How do you grip a protein surface where oily side chains sit among negative charges? That is the problem posed by this site on our target, annotated as the pilus retraction motor protein PilT from Pseudomonadota. Its leucines and tryptophan offer nonpolar surface to cover, but the aspartates around them are costly to take out of water without a polar partner.

Here is the target: MRLLLDTHVLLWWLGDSPRLGPKARACFQRNDDELYASIVSLWEVAIKSRTGKIDATASLVAAHLADSAIPILPVELGHLNLLEQLPLIHRDPFDRMLVAQSLALSATIMTDDAMIGAYGVPTIAARE

And here is our starting design, a helical minibinder of 63 residues: SLLAELRRLGPREAREELQRLRRKAFRIYMEQRRRSGGEGKERATRDYTAVHERLRAVARALQ

The predicted pose of the binder on its target:
């Protein structure tokens, strides 16, 4: 199964946060699951690191992802085409691009954000 | 030493323990960064970078 991590879940995994529940942890331990991060999550980290809302830099997140063998998906034109077709459910550009990328990759998003689930894409809760 | 401790484990267990240590180090970095101002944030980066490079060296030695 292909799993695309939202930004908070990504940080919880990389930092061994107790907020990550046992079912989600099991997904990280299985060899059958392909884990992906998005460059859009690194963009969100960079913006929010500057304002103090995220306590990490994008460069150190990227280095940790490389050592964890988690590829970083770039933004491609096909993702932008899917983004334009998404219903206007909410305004978070990071989440909307993540949804578009999950559709292009046929991936499940690991997230606790109900707004992402409202797009009708497959999701797995991170806190369970 | 850390390498010696990891070598007493099976290869899968050693890899899992190394990944656990990477995540623990990153958690400490984020906590230190959260609590710090300007120079403290730079210190958190330096401390984490040193640990990260040590863990990479141990990972290479286990291969």
């Amino acid at each position: 199964m292909r799993l695309l991590l939202d930004t908070h879940v990504l940080l919880w995994w990389l930092g061994d946060s107790p907020r990550l529940g046992p079912k989600a942890r099991a997904c990280f331990q299985r060899n059958d699951d392909e884990l992906y991060a998005s460059i859009v999550s690194l963009w969100e980290v960079a913006i929010k690191s500057r304002t103090g809302k995220i306590d990490a830099t994008a460069s150190l997140v990227a280095a940790h992802l490389a050592d964890s063998a988690i590829p970083i998906l770039p933004v491609e034109l096909g993702h932008l085409n899917l983004l334009e077709q998404l219903p206007l459910i909410h305004r978070d550009p990071f989440d909307r691009m993540l949804v578009a990328q999950s559709l292009a990759l046929s991936a499940t998003i690991m997230t606790d954000d109900a707004m992402i689930g409202a797009y009708g894409v497959p999701t797995i809760a991170a806190r369970e | 030493s850390l390498l010696a401790e990891l070598r007493r484990l099976g290869p899968r267990e050693a890899r899992e323990e190394l990944q656990r240590l990477r995540r623990k180090a990153f958690r400490i970095y984020m906590e230190q960064r959260r609590r710090s101002g300007g120079e403290g944030k730079e210190r958190a980066t330096r401390d984490y970078t040193a640990v990260h490079e040590r863990l990479r060296a141990v990972a290479r030695a286990l291969q």

Every structure and binding change here is a computer's prediction, not an observation. At each step, a script swaps residues in the best binder so far, which we call the reference.

## Step 1: Met30

We begin with Met30→Gln, in the binder's second helix. The methionine rests against the target's Asp55 and Ala56. The predicted verdict is essentially unchanged binding, so the reference stays.

Glutamine keeps the Asp55 contact but not the one with Ala56. Elsewhere, some packing shifts, and the binder's Gln19 loses a hydrogen bond. Apparently position 30 can accept a polar side chain of similar length.

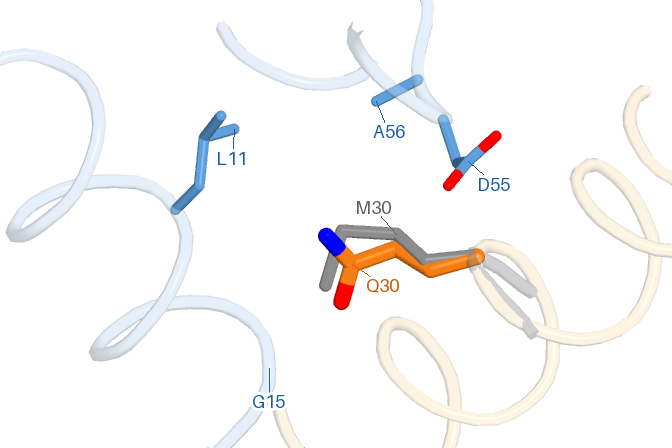
Met30→Gln, with the old side chain in gray, the new one in orange, and the target's Leu11, Gly15, Asp55 and Ala56 in blue. Only one of the repeated predictions is pictured each time, with dashes for its possible hydrogen bonds; the discussion ignores those that don't recur across predictions.

## Step 2: Gln19 and Phe26

Now take Gln19→Leu with Phe26→Tyr. The glutamine hydrogen-bonds to the backbone of the target's Asp67, while the phenylalanine nestles among the target's Leu14, Ala56, Leu60, Val61 and His64. The computed binding outlook is strongly negative.

No reliable bound arrangement emerges. Tyrosine may push a hydroxyl into largely oily surroundings, and leucine cannot supply glutamine's hydrogen bond, but we cannot separate the two effects.

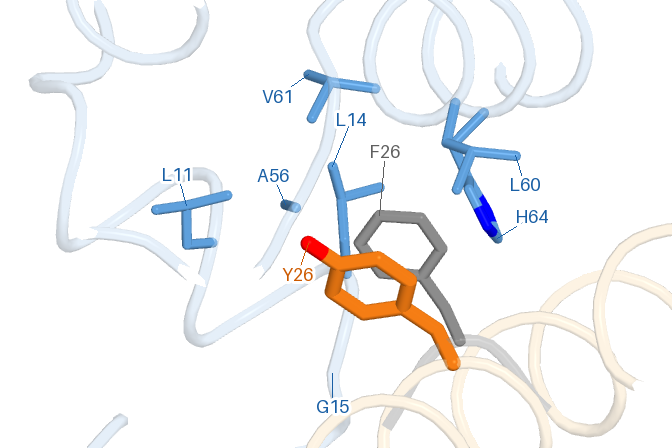
Phe26→Tyr among the target's Leu14, Ala56, Leu60, Val61 and His64.

## Step 3: Arg23 and Arg33

Next come Arg23→Tyr and Arg33→Leu, both in the second helix. Arg23 lies against the target's Trp13, Leu14 and Asp16. Arg33 hydrogen-bonds to the target's Ser49 and touches its Asp55. What this pair does, basically, is cut predicted binding sharply.

The binder's placement becomes uncertain, leaving us no new contacts to inspect. Each swap removes a positive charge beside a target aspartate, which is a plausible cause.

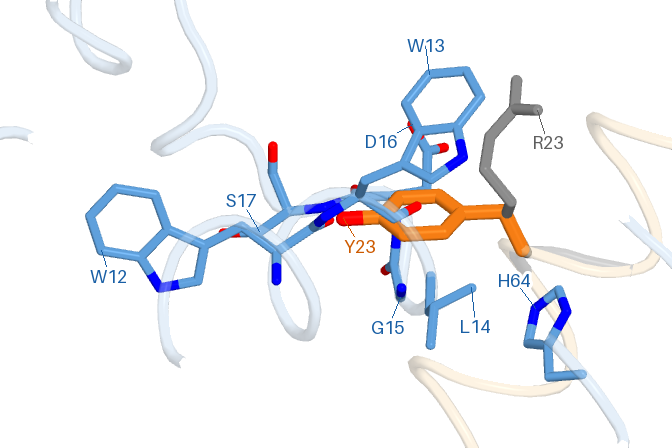
Arg23→Tyr, overlaid on the reference pose, near the target's Trp13, Leu14 and Asp16.

## Step 4: Arg27 and Arg33

Consider Arg27→Asn with Arg33→Tyr. Arg27 covers the target's Gly15 and hydrogen-bonds to the backbone of its Asp16, while Arg33 meets the target's Ser49 and Asp55. With these swaps, modelled binding deteriorates severely against the reference.

There is no trustworthy pose. Asparagine may be too short to reach that backbone, and a rigid, neutral tyrosine may be a poor substitute for a flexible cation.

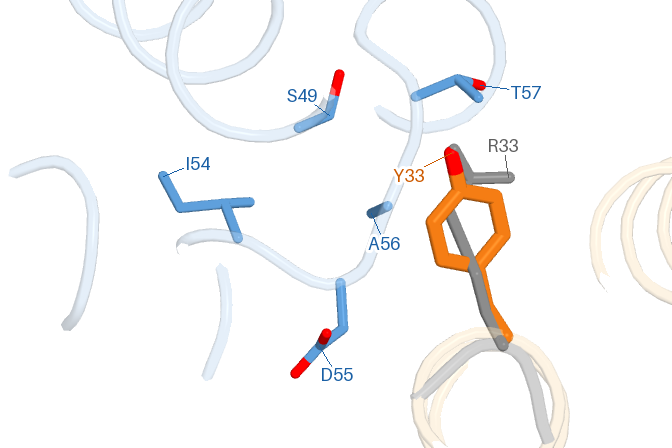
Arg33→Tyr beside the target's Ser49, Ile54 and Asp55.

## Step 5: Gln19 and Arg23

Here we have Gln19→Thr and Arg23→Met. Recall that the glutamine reaches the target's Asp67 backbone, and the arginine its Trp13, Leu14 and Asp16. The interface after these swaps is predicted to be less stable, so we keep the starting design.

Thr19 makes no lasting contact, and the binder's Phe26 loses touch with the target's Ala56. Met23, however, keeps the same neighbors as arginine. Since the Gln19 hydrogen bond also vanishes in step 1 without evident cost, suspicion falls on the missing charge at position 23, though this pair cannot prove it.

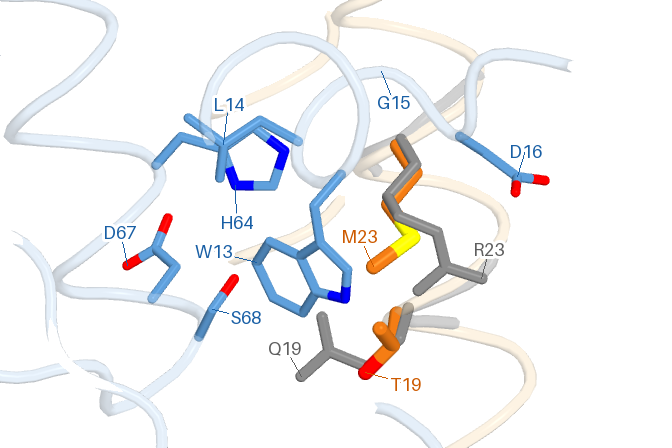
Arg23→Met and Gln19→Thr with the target's Trp13, Leu14, Asp16 and Asp67.

## Step 6: Gly10 and Thr45

Now we try Gly10→Pro in a loop and Thr45→Asp in the third helix. The glycine has no regular partner on the target, and the threonine just grazes the target's Leu60. Provided both swaps are present, the binder's hold is expected to tighten. This becomes the reference.

Asp45 settles against Leu60, while Pro10 stays off the interface. The binder's Phe26 gives up the target's Leu60 and Val61, and its Met30 gives up the target's Ala56. These contacts do not readily explain the gain. Proline might stiffen the loop, but neither swap can claim the credit alone.

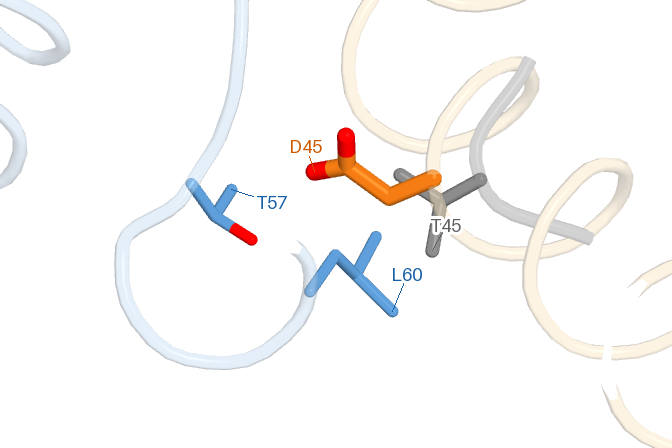
Thr45→Asp next to the target's Thr57 and Leu60.

## Step 7: Arg23 and Arg34

Take Arg23→Ala with Arg34→Pro. In this reference, Arg23 touches the target's Leu14, Gly15 and Asp16, and Arg34 leans on the target's Asp55. The computed verdict is greatly reduced binding.

The variant cannot be placed with confidence. Alanine removes both reach and charge, while proline removes another charge and probably disturbs the second helix, since it lacks a backbone amide hydrogen. Either could be responsible.

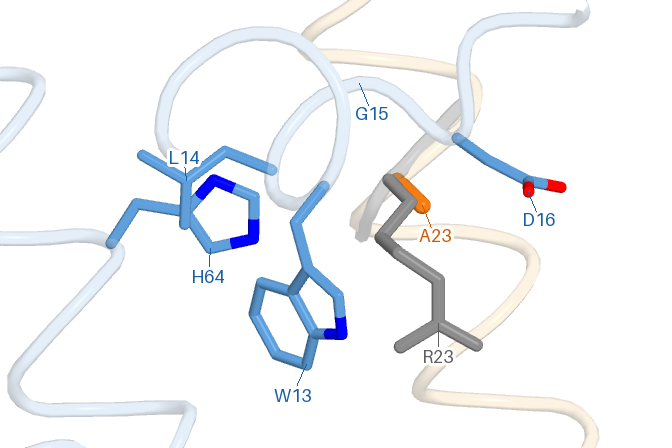
Arg23→Ala, overlaid on the reference pose, by the target's Leu14, Gly15 and Asp16.

## Step 8: His52

His52→Arg is a single swap in the third helix. The histidine touches the target's Ala63 and Asp67, hydrogen-bonding to the latter. The predicted binding outlook is positive, and we carry Arg52 into the reference.

Arginine keeps both neighbors and forms a salt bridge with Asp67. The binder's Arg56 also gains packing against that aspartate. The likely reason is charge: histidine is mostly neutral near physiological pH, whereas arginine offers the carboxylate a dependable positive partner.

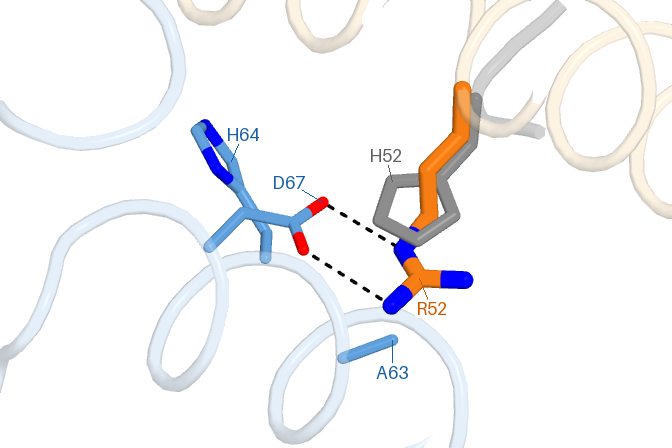
His52→Arg with the target's Ala63, His64 and Asp67.

## Step 9: Glu42 and Arg43

Staying in the third helix, we make Glu42→Arg and Arg43→Gln. Neither original residue engages the target. What the pair does, basically, is leave predicted binding as it was, so we pass it over.

The replacements find no partners either. The binder is now more positive overall, which suggests that charge has to be well placed to help.

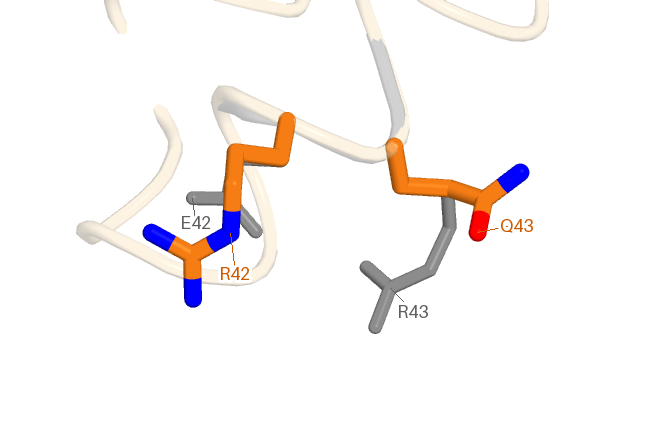
Glu42→Arg and Arg43→Gln, with no target residue near enough to draw.

## Step 10: Gln19

Gln19→Asn shortens a side chain by one carbon. By now, the glutamine only brushes the target's Asp67 and Ser68. Modelled binding holds steady against the reference, which we keep.

Asparagine retains just a glancing touch on Ser68. There is probably little to lose at such a marginal contact.

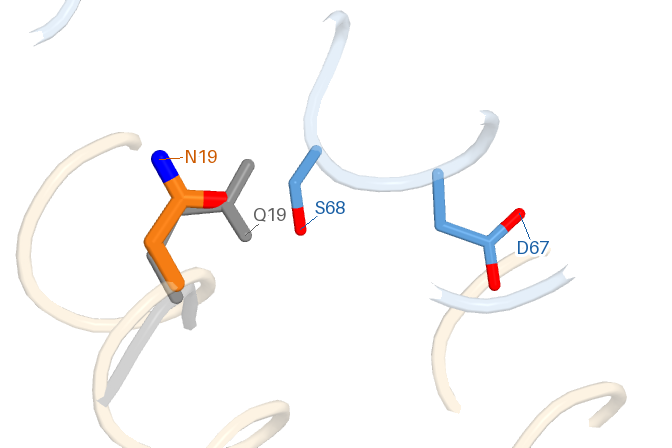
Gln19→Asn near the target's Asp67 and Ser68.

## Step 11: Arg7 and Arg43

Next are Arg7→Gln in the first helix and Arg43→Gln in the third. Neither arginine has a persistent target contact. The modelled interface afterward is plausibly as stable as before, and the reference stands.

Both glutamines also stay clear of the target. These two positive charges appear dispensable.

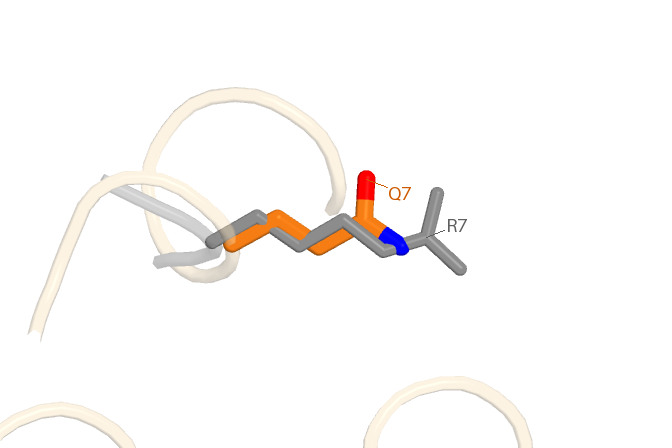
Arg7→Gln, with no target residue in drawing range.

## Step 12: Glu16 and Glu42

Now Glu16→Leu, in the second helix, joins Glu42→Arg. Both glutamates sit outside the interface. With these swaps present, the binder's grip is expected to stay about the same, and neither is kept.

No new contact forms. Even against an acidic site, removing the binder's outlying negative charges seems to buy nothing.

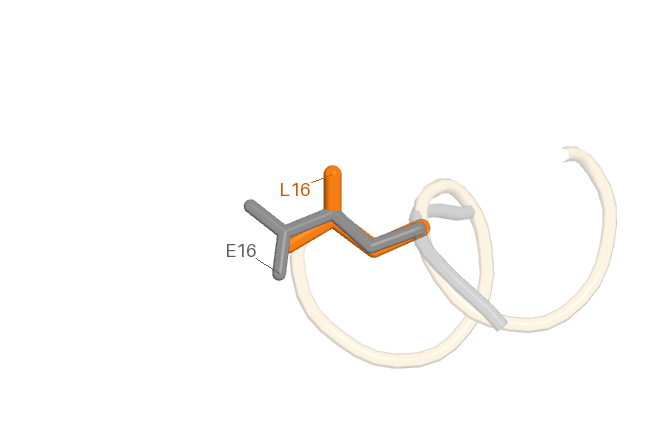
Glu16→Leu, with no target residue close enough to show.

## Step 13: Met30 and Arg52

Consider Met30→Lys with Arg52→Asn. The methionine touches the target's Asp55, and the arginine lies against the target's Ala63 and salt-bridges to its Asp67. The predicted verdict is reduced binding.

Lys30 merely skims the target's Leu11 and Asp55, and Asn52 has no stable partner. The binder's Phe26 picks up the target's Leu11 and Ala56, and Arg33 of the binder also reaches Ala56, evidently without compensating. Given step 8, the lost salt bridge is the likelier cause, although lysine may contribute.

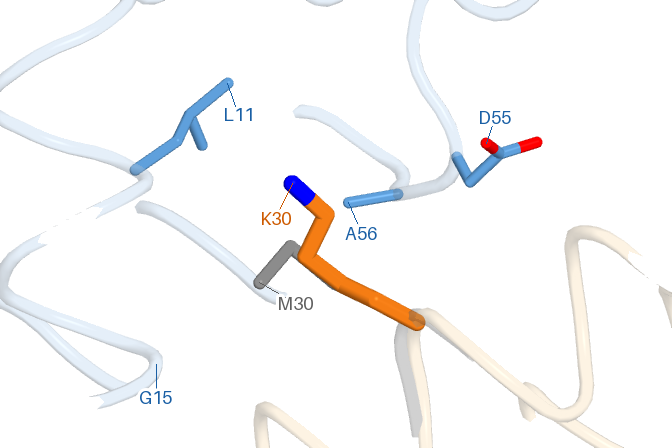
Met30→Lys with the target's Leu11, Gly15, Asp55 and Ala56.

## Step 14: Leu21

Leu21→Val changes a second-helix residue that makes no sustained contact with the target. The computed binding outlook is neutral, so leucine stays.

Valine does not engage the target either. It is generally less comfortable in a helix, but seems tolerated here.

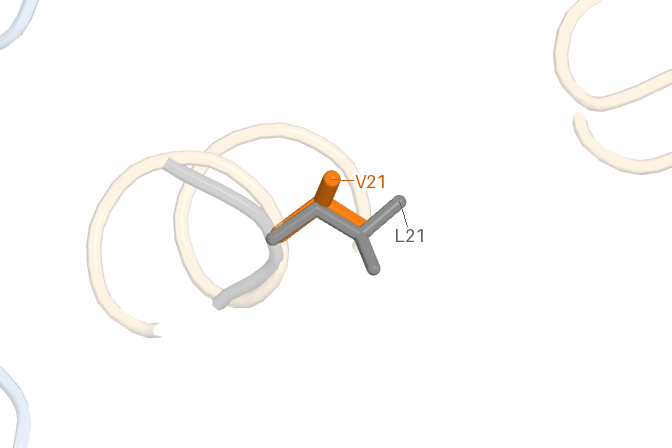
Leu21→Val, with no target residue near enough to appear.

## Step 15: Gln32 and Ser36

Here are Gln32→Ala in the second helix and Ser36→Gly in the following loop. Neither original side chain holds on to the target. What these swaps do, basically, is leave expected binding where it is, and we retain the reference.

The smaller residues remain out of contact, while the binder's Arg33 gains a touch on the target's Ala56. An extra contact, then, need not mean a better design.

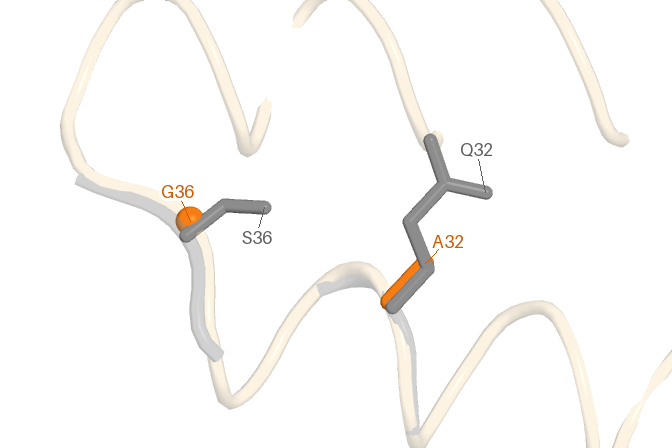
Gln32→Ala and Ser36→Gly, with no target residue within drawing distance.

## Step 16: Phe26 and Tyr29

Now take Phe26→Glu and Tyr29→Met. The phenylalanine currently sits against the target's Leu14 and His64. The tyrosine covers the target's Ala56 and Leu60 and hydrogen-bonds to the backbone of its Thr57. Predicted binding falls far below the reference.

No convincing complex emerges. Glutamate would put a negative charge on a largely nonpolar patch, and methionine lacks tyrosine's ring and hydroxyl. Both could plausibly hurt.

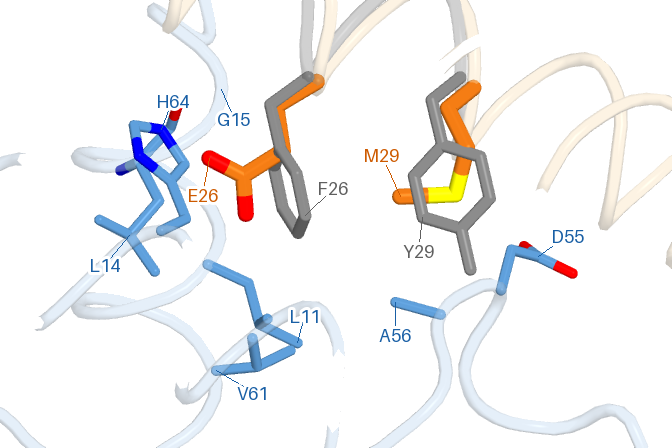
Phe26→Glu and Tyr29→Met, overlaid on the reference pose, with the target's Leu14, Ala56, Val61 and His64.

## Step 17: Arg7

Arg7→Gln returns, this time alone. The arginine lies off the interface in the first helix. After the swap, the interface is predicted to be about as stable as before, so the reference is unchanged.

Glutamine finds no target partner, in agreement with step 11.

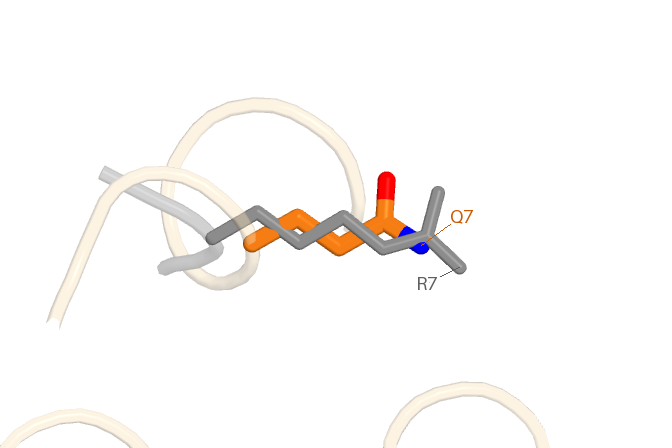
Arg7→Gln, with no target residue close enough to draw.

## Step 18: Arg22

Arg22→Ile replaces a second-helix residue that rests against the target's Asp67. Provided isoleucine is present, the binder's hold is expected to loosen, so we keep arginine.

Ile22 touches the target's His64 instead, and the binder's Arg56 loses its packing against Asp67. A new nonpolar contact probably cannot repay the loss of a positive neighbor for that aspartate.

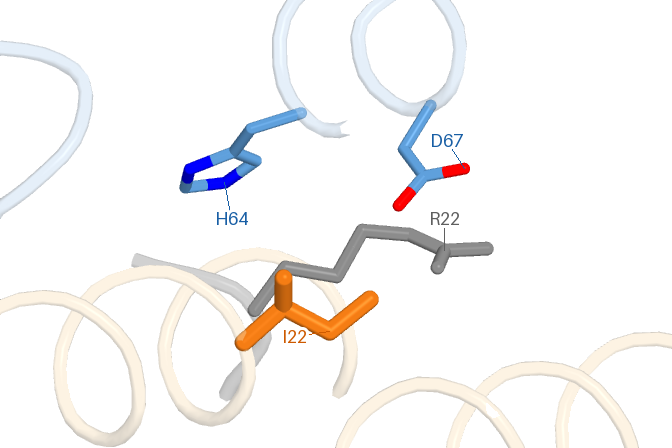
Arg22→Ile beside the target's His64 and Asp67.

## What this target wants

The best design overall comes from step 8 and carries Gly10→Pro, Thr45→Asp and His52→Arg. Its predicted binding is far better than that of the starting design, and its interface is modelled with confidence.

Here is its sequence: SLLAELRRLPPREAREELQRLRRKAFRIYMEQRRRSGGEGKERADRDYTAVRERLRAVARALQ

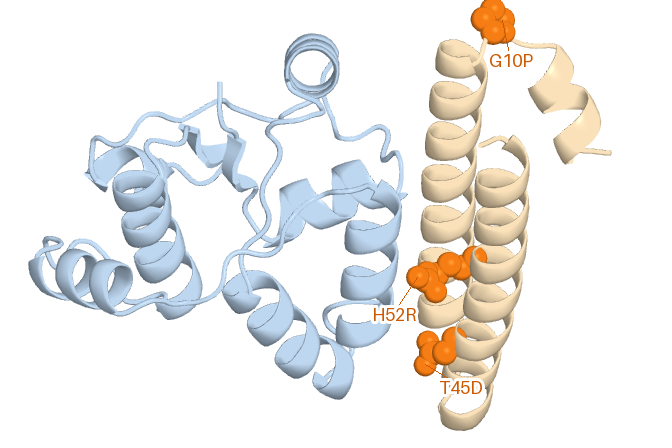
The whole final complex, with the target in pale blue, the binder in pale orange, and side chains that differ from the start as orange spheres.

The predictions favor an aromatic center bordered by arginines. In the center, the binder's Phe26 meets the target's Leu14 and His64. The binder's Tyr29 and Tyr48 cover the target's Leu60, with Tyr29 also hydrogen-bonding to the target's Thr57 backbone. The binder's Asp45 joins them on Leu60, though its benefit appears only in combination with Pro10.

Around that center, the predictions favor long, positive side chains at each target aspartate. The binder's Arg23 and Arg27 attend the target's Asp16 loop. Its Arg33 and Arg34 meet the target's Asp55, alongside a methionine or glutamine at binder position 30. Its Arg22, Arg52 and Arg56 surround the target's Asp67, the latter two through salt bridges. The evidence is cleanest for positions 22 and 52, where single swaps isolate the effect.

They disfavor trading the interface arginines for neutral residues and, judging from paired swaps, adding polarity at binder position 26, removing the ring at 29 or putting proline at 34. Changing charge away from the interface makes little predicted difference, so place positive side chains where they can reach the target's aspartates.